User: The target is a Streptococcus N-acetyltransferase: MSVVKIRSQEPSDGPALFQLYAQQGWDSFSQELLEQLLTASHWLMLEQEGQIIGSARYLTDGLRTVYLCELLVKAEYRRQGYGSQLMAELRRRYPGLRIDLISGADIFYDSLKMTRRGMGYRSKPEI

The starting antibody Fv, numbered sequentially along each chain, is: VH: QVQLVQSGAEVKKPGSSVKVSCKSSGGKFSNFIFSWVRQAPGQGLDWMGGINVKTGIRAYAQKFQGRVTISADIFSNTAYMELNSLTSEDTAVYFCARAYVFRDEGGMDVWGQGTTVTVSS VL: QSALTQPPAVSGTPGQRVTISCSGSDSKVAKLFINWYQQFPGTAPKLLIYSDDSRPSVVPDRFSGSKSGTSASLAISGLQSEDEAEYYCAATQNVYGPWVFGGGTQLTVL

Predicted structure:
């Protein structure tokens, strides 16, 4: 069984993150943007044998709330519990804070016993 | 090269207060949590609290709650710790230390040289 | 509430391997990030180990950390006279704290 490690981001993670986000079809995340976000938010990197196979980007005040912005696992590594491992690590680091998100995968978050709190709203960026 | 340079030694009377400074050079000041850790003579390390420079949010150890104020000035790249109502038990070396705000597992990677505060009557 | 217990002193001879333990008063050490700091007399602490077993590049590889169950350990192999110092474990859940330090261990090189 290959060893999987979860760690915080490094400056050199940009190219691998770009590949991961592009695989998800999230083309609005350029490599330049992702490299800027590496110094502007919190990240968990899921790493196997030196390769990034998943990530979670989150914001927090360290006092009340963790907001999960994106949770991604490489397509060939999905359905192996890695998304749950990232969420468990986030809970382990912040046991006293709420973890909030806008779900794109309700069944997955329901399986983690997270509570639905209401409708999410997004104001679209202005041109 | 990153350095944290603290203000000089202080001799204080009981009941007074002390304010210690910690000037940061190298790296972006607002990317760090700055903590204060003290060490009484012959004793171990005791975390007092810290500040997230970017947000201004502070946390304090229960033992010091109500007596300590931690602050930061982004214009001077300086963190401060003020301790009030001093007693002889506050005689210690006071260290500042920083941790990168986005690395929970990273530890306090840079420390100041320490500031000796002596409280005597 | 968590206290970290370290032996007050350990000793070894040059070239040997020594281990310094760090244990919690409860089972929560497994969920915490453990750091190790080295402090020479009259100086500031220096980070040796973070994230239980990770080593900054400037720290020699003869220093290693581990964590198992309710305790953590710092191992120093190839012991040298300049390793004589005070060693502290510390624990936190995240960068915001709170930080808890162990009581410290004086290492003497005989």

All structures and binding outcomes here are predictions, with no experiment behind them. What does VH p.Glu105Ala do in the first round?

Expert: The predicted effect is strongly negative. VH Glu105 rests against target Ser8, hydrogen-bonds to its side chain and backbone, and forms a salt bridge with target Arg93. Alanine's methyl group can make none of these polar links, which may explain why no reliable binding mode emerges.

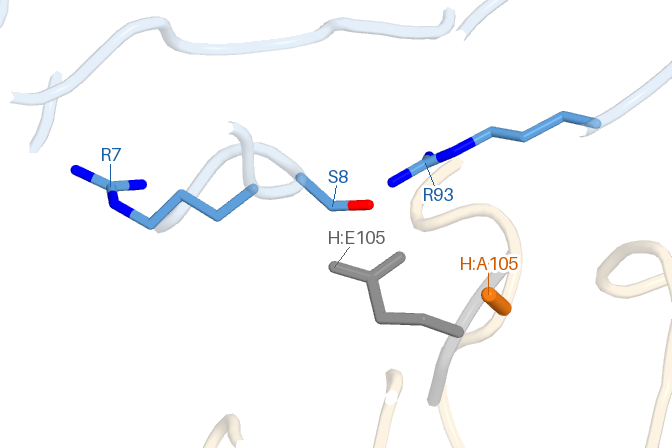
VH p.Glu105Ala, with the old side chain gray, the new one orange, and target Arg7, Ser8 and Arg93 blue. These views use one predicted model apiece and draw its polar contacts as dashes; the discussion ignores those that don't recur across predictions.

User: What about VL p.Lys31Asn?

Expert: Predicted binding is essentially unchanged, so the starting design remains the parent. Both residues hydrogen-bond to target Arg92 through their own backbone, which needs no particular side chain. Asparagine also leans on that arginine, without evident benefit.

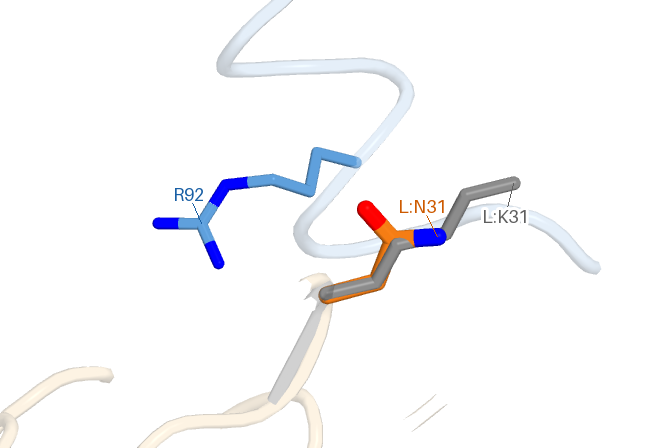
VL p.Lys31Asn beside target Arg92.

User: And VH p.Phe102Asn?

Expert: This variant is predicted to bind far more weakly. The parent's ring lies across target Thr39, Ala40, Ser41 and His42. Small, polar asparagine probably cannot cover that surface, and the Fv finds no convincing placement.

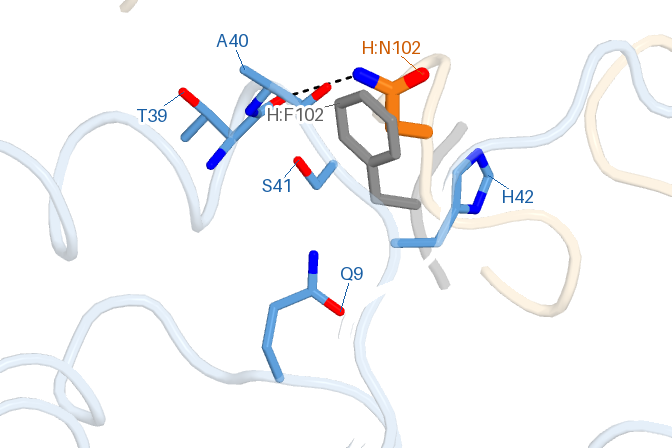
VH p.Phe102Asn with target Gln9, Thr39, Ala40, Ser41 and His42.

User: How does VL p.Trp99Ile fare?

Expert: The predicted effect is positive, and this becomes the parent. Neither residue holds a lasting contact with the target, so the smaller side chain may act by letting nearby loops settle differently. VH Tyr100 and VL Gln93 gain hydrogen bonds to the backbones of target Thr39 and Arg92 respectively, and VL Asp53 gains a salt bridge with target Lys5. Meanwhile, VH Glu105 keeps only its bond to the target Ser8 side chain.

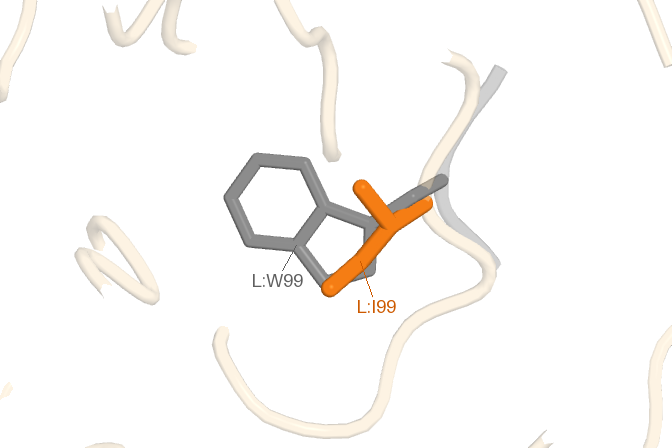
VL p.Trp99Ile, with no target residue near enough to draw.

User: What happens with VH p.Phe102Trp?

Expert: It is predicted to bind more weakly and is dropped. Tryptophan still touches target Thr39 and His42, adding a hydrogen bond from its backbone to the latter, but leaves Ala40 and Ser41. VH Tyr100 also loses its bond to target Thr39. The larger ring apparently fits this patch less well.

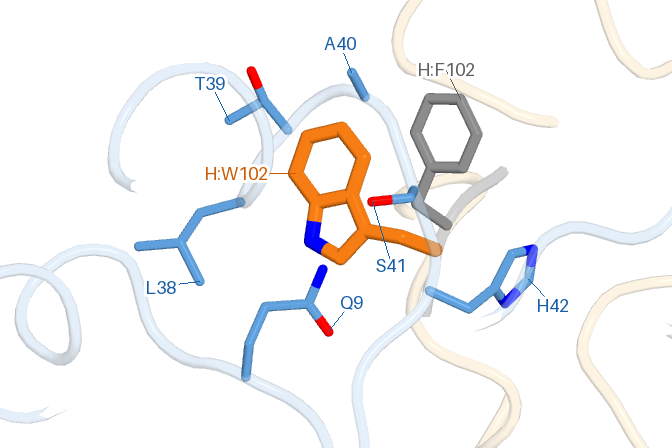
VH p.Phe102Trp with target Gln9 and Leu38 through His42.

User: What does VH p.Glu105Arg give?

Expert: Much weaker predicted binding, with no dependable complex. The substitution removes the glutamate that bonds to target Ser8 and puts a positive charge near several target arginines. Repulsion may contribute, though the alanine result suggests that losing glutamate is costly in itself.

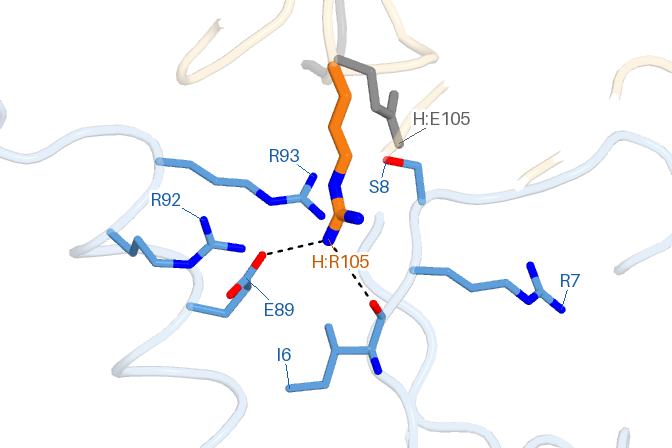
VH p.Glu105Arg with target Arg7, Ser8, Glu89, Arg92 and Arg93.

User: And VL p.Lys31Glu?

Expert: The predicted effect is neutral, and the parent stays. The backbone bond to target Arg92 survives, while packing against it goes. Elsewhere, VH Ile57 meets target Asp61, and VL Lys67 no longer sits near the like charge of target Arg92. Charge at VL position 31 seems to matter little.

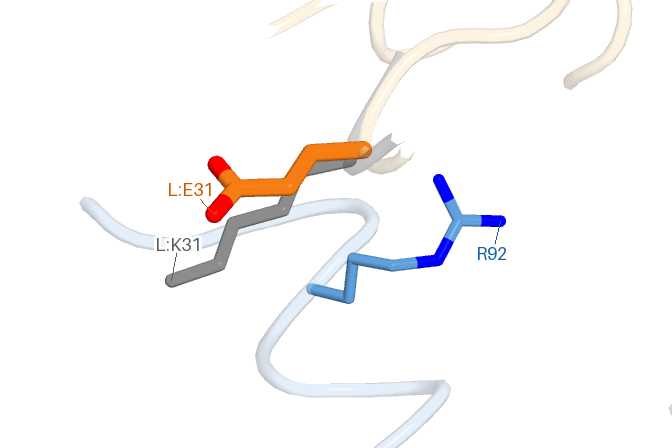
VL p.Lys31Glu beside target Arg92.

User: How about VL p.Asn94Phe?

Expert: Here the predicted effect is sharply negative. This CDR-L3 asparagine hydrogen-bonds to the backbone of target Arg93 and nestles against target Tyr94. A bulky ring with no hydrogen-bonding group likely suits that spot poorly, and the complex cannot be modelled with confidence.

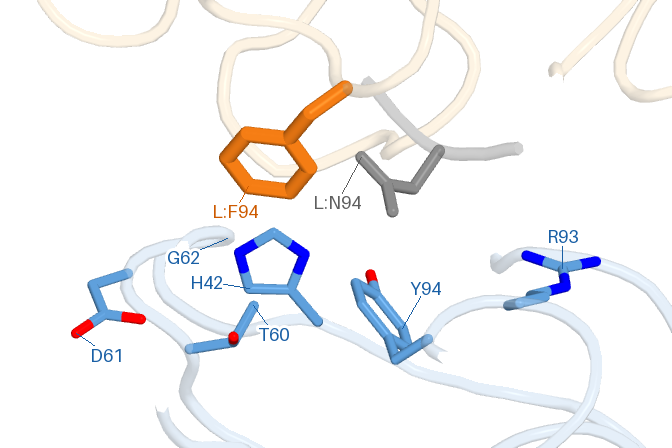
VL p.Asn94Phe with target His42, Thr60 through Gly62, Arg93 and Tyr94.

User: What comes of VL p.Phe33Glu?

Expert: The Fv is predicted to bind much more weakly, with no settled position. VL Phe33 lies against target Arg93. Glutamate might look a natural partner for arginine, but the result suggests that a flat aromatic face serves better here than an opposite charge.

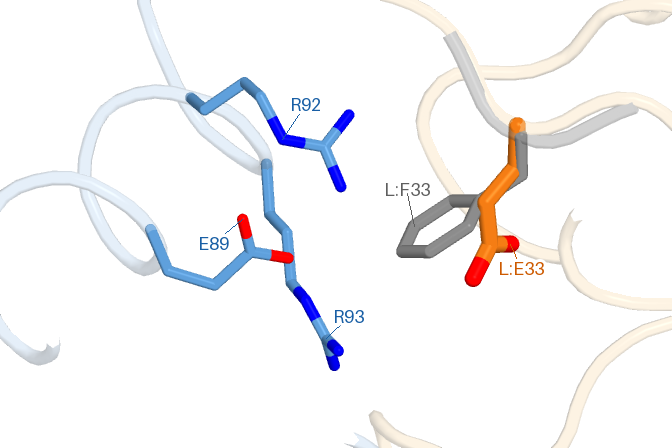
VL p.Phe33Glu overlaid on the parent's pose, with target Glu89, Arg92 and Arg93.

User: What does VH p.Asp104Gln do?

Expert: It has a large negative predicted effect. VH Asp104 hydrogen-bonds to target Tyr58 and Tyr94, forms a salt bridge with Arg93, and presses against the latter two. Glutamine is longer and uncharged, so it probably disrupts this network, and no credible binding mode remains.

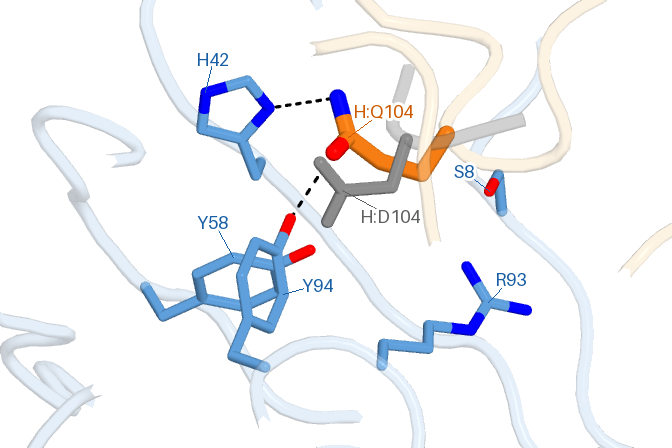
VH p.Asp104Gln with target Ser8, His42, Tyr58, Arg93 and Tyr94.

User: This round combines VH p.Arg103Leu, VL p.Phe33Asp and VL p.Tyr96Thr. What happens?

Expert: The combination is predicted to bind far more weakly, and its placement is uncertain. In the parent, VH Arg103 bonds to the backbone of target Gln9 and pairs with target Glu10. VL Phe33 contacts target Arg93, and VL Tyr96 covers target Asp61 and Gly62. A positive charge and two rings go at once, so no single substitution can be blamed.

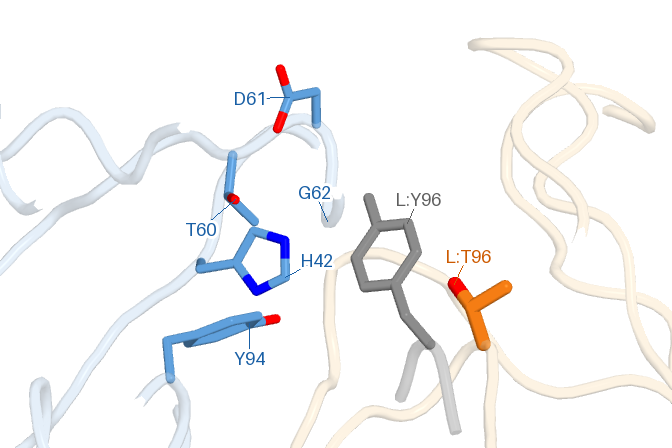
VL p.Tyr96Thr overlaid on the parent's pose, with target His42, Thr60 through Gly62, and Tyr94.

User: And VL p.Gly97Ser?

Expert: This variant is predicted to bind more tightly and becomes the parent, retaining VL Ile99. Neither glycine nor serine consistently touches the target, but neighbouring VL Tyr96 gains packing against target His42, as does VH Asp104 against target Tyr58. Serine is less flexible than glycine and may steady CDR-L3.

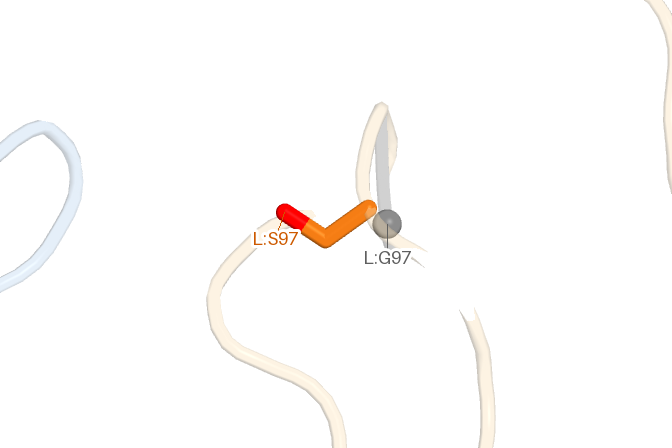
VL p.Gly97Ser, with no target residue within drawing range.

User: What about VH p.Arg103His, VH p.Glu105Lys and VL p.Lys31Tyr together?

Expert: Their predicted effect is heavily negative, leaving no trustworthy complex. The VH substitutions replace the side chains that hold target Ser8, Gln9 and Glu10, whereas VL Lys31 offers only a backbone bond to target Arg92. Earlier rounds make the VH changes likelier causes, but this one cannot separate them.

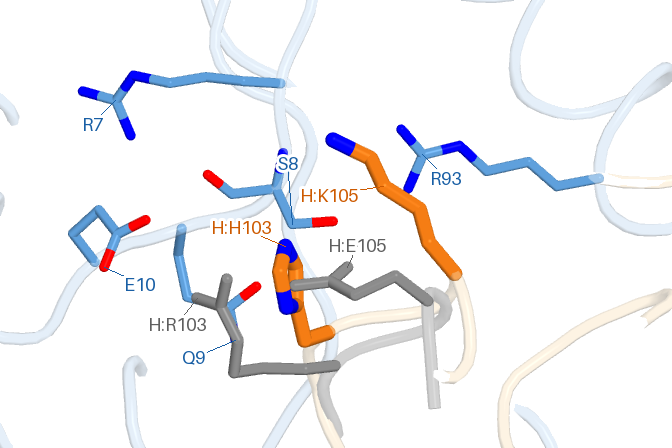
VH p.Arg103His and p.Glu105Lys with target Arg7 through Glu10, and Arg93.

User: How does VH p.Glu105Ala fare in the current parent?

Expert: Again it is predicted to bind much more weakly, with no well-defined arrangement. The glutamate's only contact is now a hydrogen bond to target Ser8, which hardly explains so large a loss. Its negative charge may also matter on this arginine-rich surface.

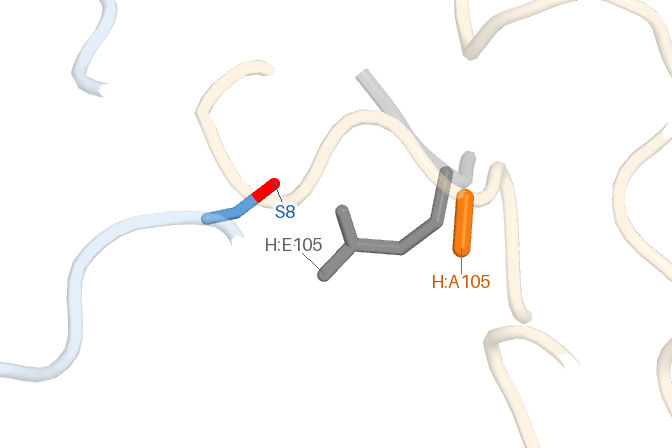
VH p.Glu105Ala beside target Ser8.

User: What does VL p.Tyr50Asp do?

Expert: The predicted effect is negative, so the parent stands. This framework tyrosine hydrogen-bonds to target Glu10, and aspartate, shorter and like-charged, loses that contact. VH Tyr100 also lets go of target Thr39, and VH Arg103 of target Gln9. VH Glu105 regains its links to target Arg93 and the Ser8 backbone, apparently too little to compensate.

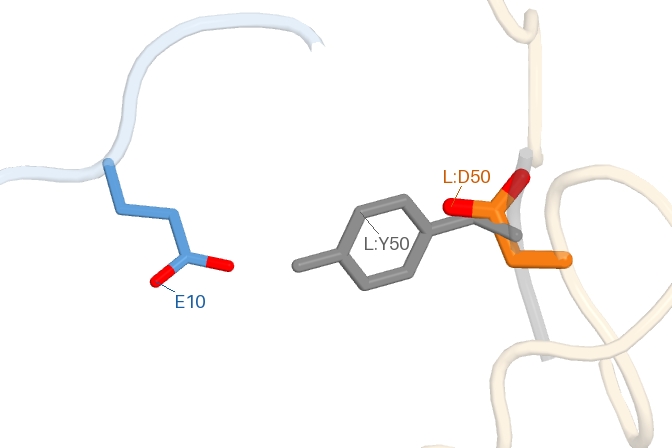
VL p.Tyr50Asp beside target Glu10.

User: And VH p.Tyr100Phe with VL p.Lys31Asn and VL p.Tyr96Phe?

Expert: The predicted effect is positive, and all three are kept. VH Phe100 stays against target Thr39 without the former hydrogen bond. VL Phe96 loses the bond to target His42 and contact with Asp61, but still lies on His42, Thr60, Gly62 and Tyr94. VL Asn31 keeps the backbone bond to target Arg92, while VH Asp104 loses its packing against target Tyr58. These contacts do not explain the gain. Shedding hydroxyls may make the rings easier to bury, but no substitution earns individual credit.

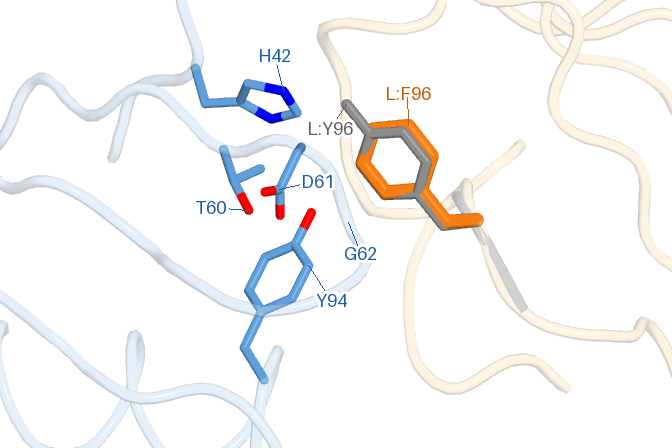
VL p.Tyr96Phe with target His42, Thr60 through Gly62, and Tyr94.

User: Which design is best overall?

Expert: The one carrying VH p.Tyr100Phe with VL p.Lys31Asn, p.Tyr96Phe, p.Gly97Ser and p.Trp99Ile. It is predicted to bind far more tightly than the start, though confidence in its interface is moderate.

Its sequence is: VH: QVQLVQSGAEVKKPGSSVKVSCKSSGGKFSNFIFSWVRQAPGQGLDWMGGINVKTGIRAYAQKFQGRVTISADIFSNTAYMELNSLTSEDTAVYFCARAFVFRDEGGMDVWGQGTTVTVSS VL: QSALTQPPAVSGTPGQRVTISCSGSDSKVANLFINWYQQFPGTAPKLLIYSDDSRPSVVPDRFSGSKSGTSASLAISGLQSEDEAEYYCAATQNVFSPIVFGGGTQLTVL

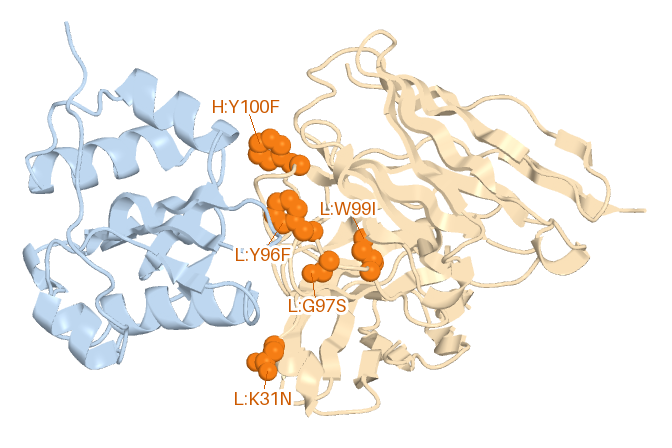
The whole final complex, with the target pale blue, the binder pale orange and the substituted side chains as orange spheres.

User: What does this target want from a binder?

Expert: In VH, the predictions favor Phe102 across target Thr39 to His42, Asp104 among target Tyr58, Arg93 and Tyr94, and acidic Glu105 by target Ser8. VH Arg103 complements target Glu10, though it is only ever changed in combination.

In VL, they favor aromatic Phe33 on target Arg93, small polar Asn94 at that residue's backbone, and Tyr50 reaching target Glu10. VL Ser97 and Ile99 seem to help indirectly, and VL position 31 accepts lysine, asparagine or glutamate. Phenylalanines at VH 100 and VL 96 are favored as part of a combination.

They argue against removing or reversing the charge at VH 104 and 105, putting a small polar residue or a larger ring at VH 102, placing a bulky ring at VL 94, and swapping the aromatics at VL 33 or 50 for acids.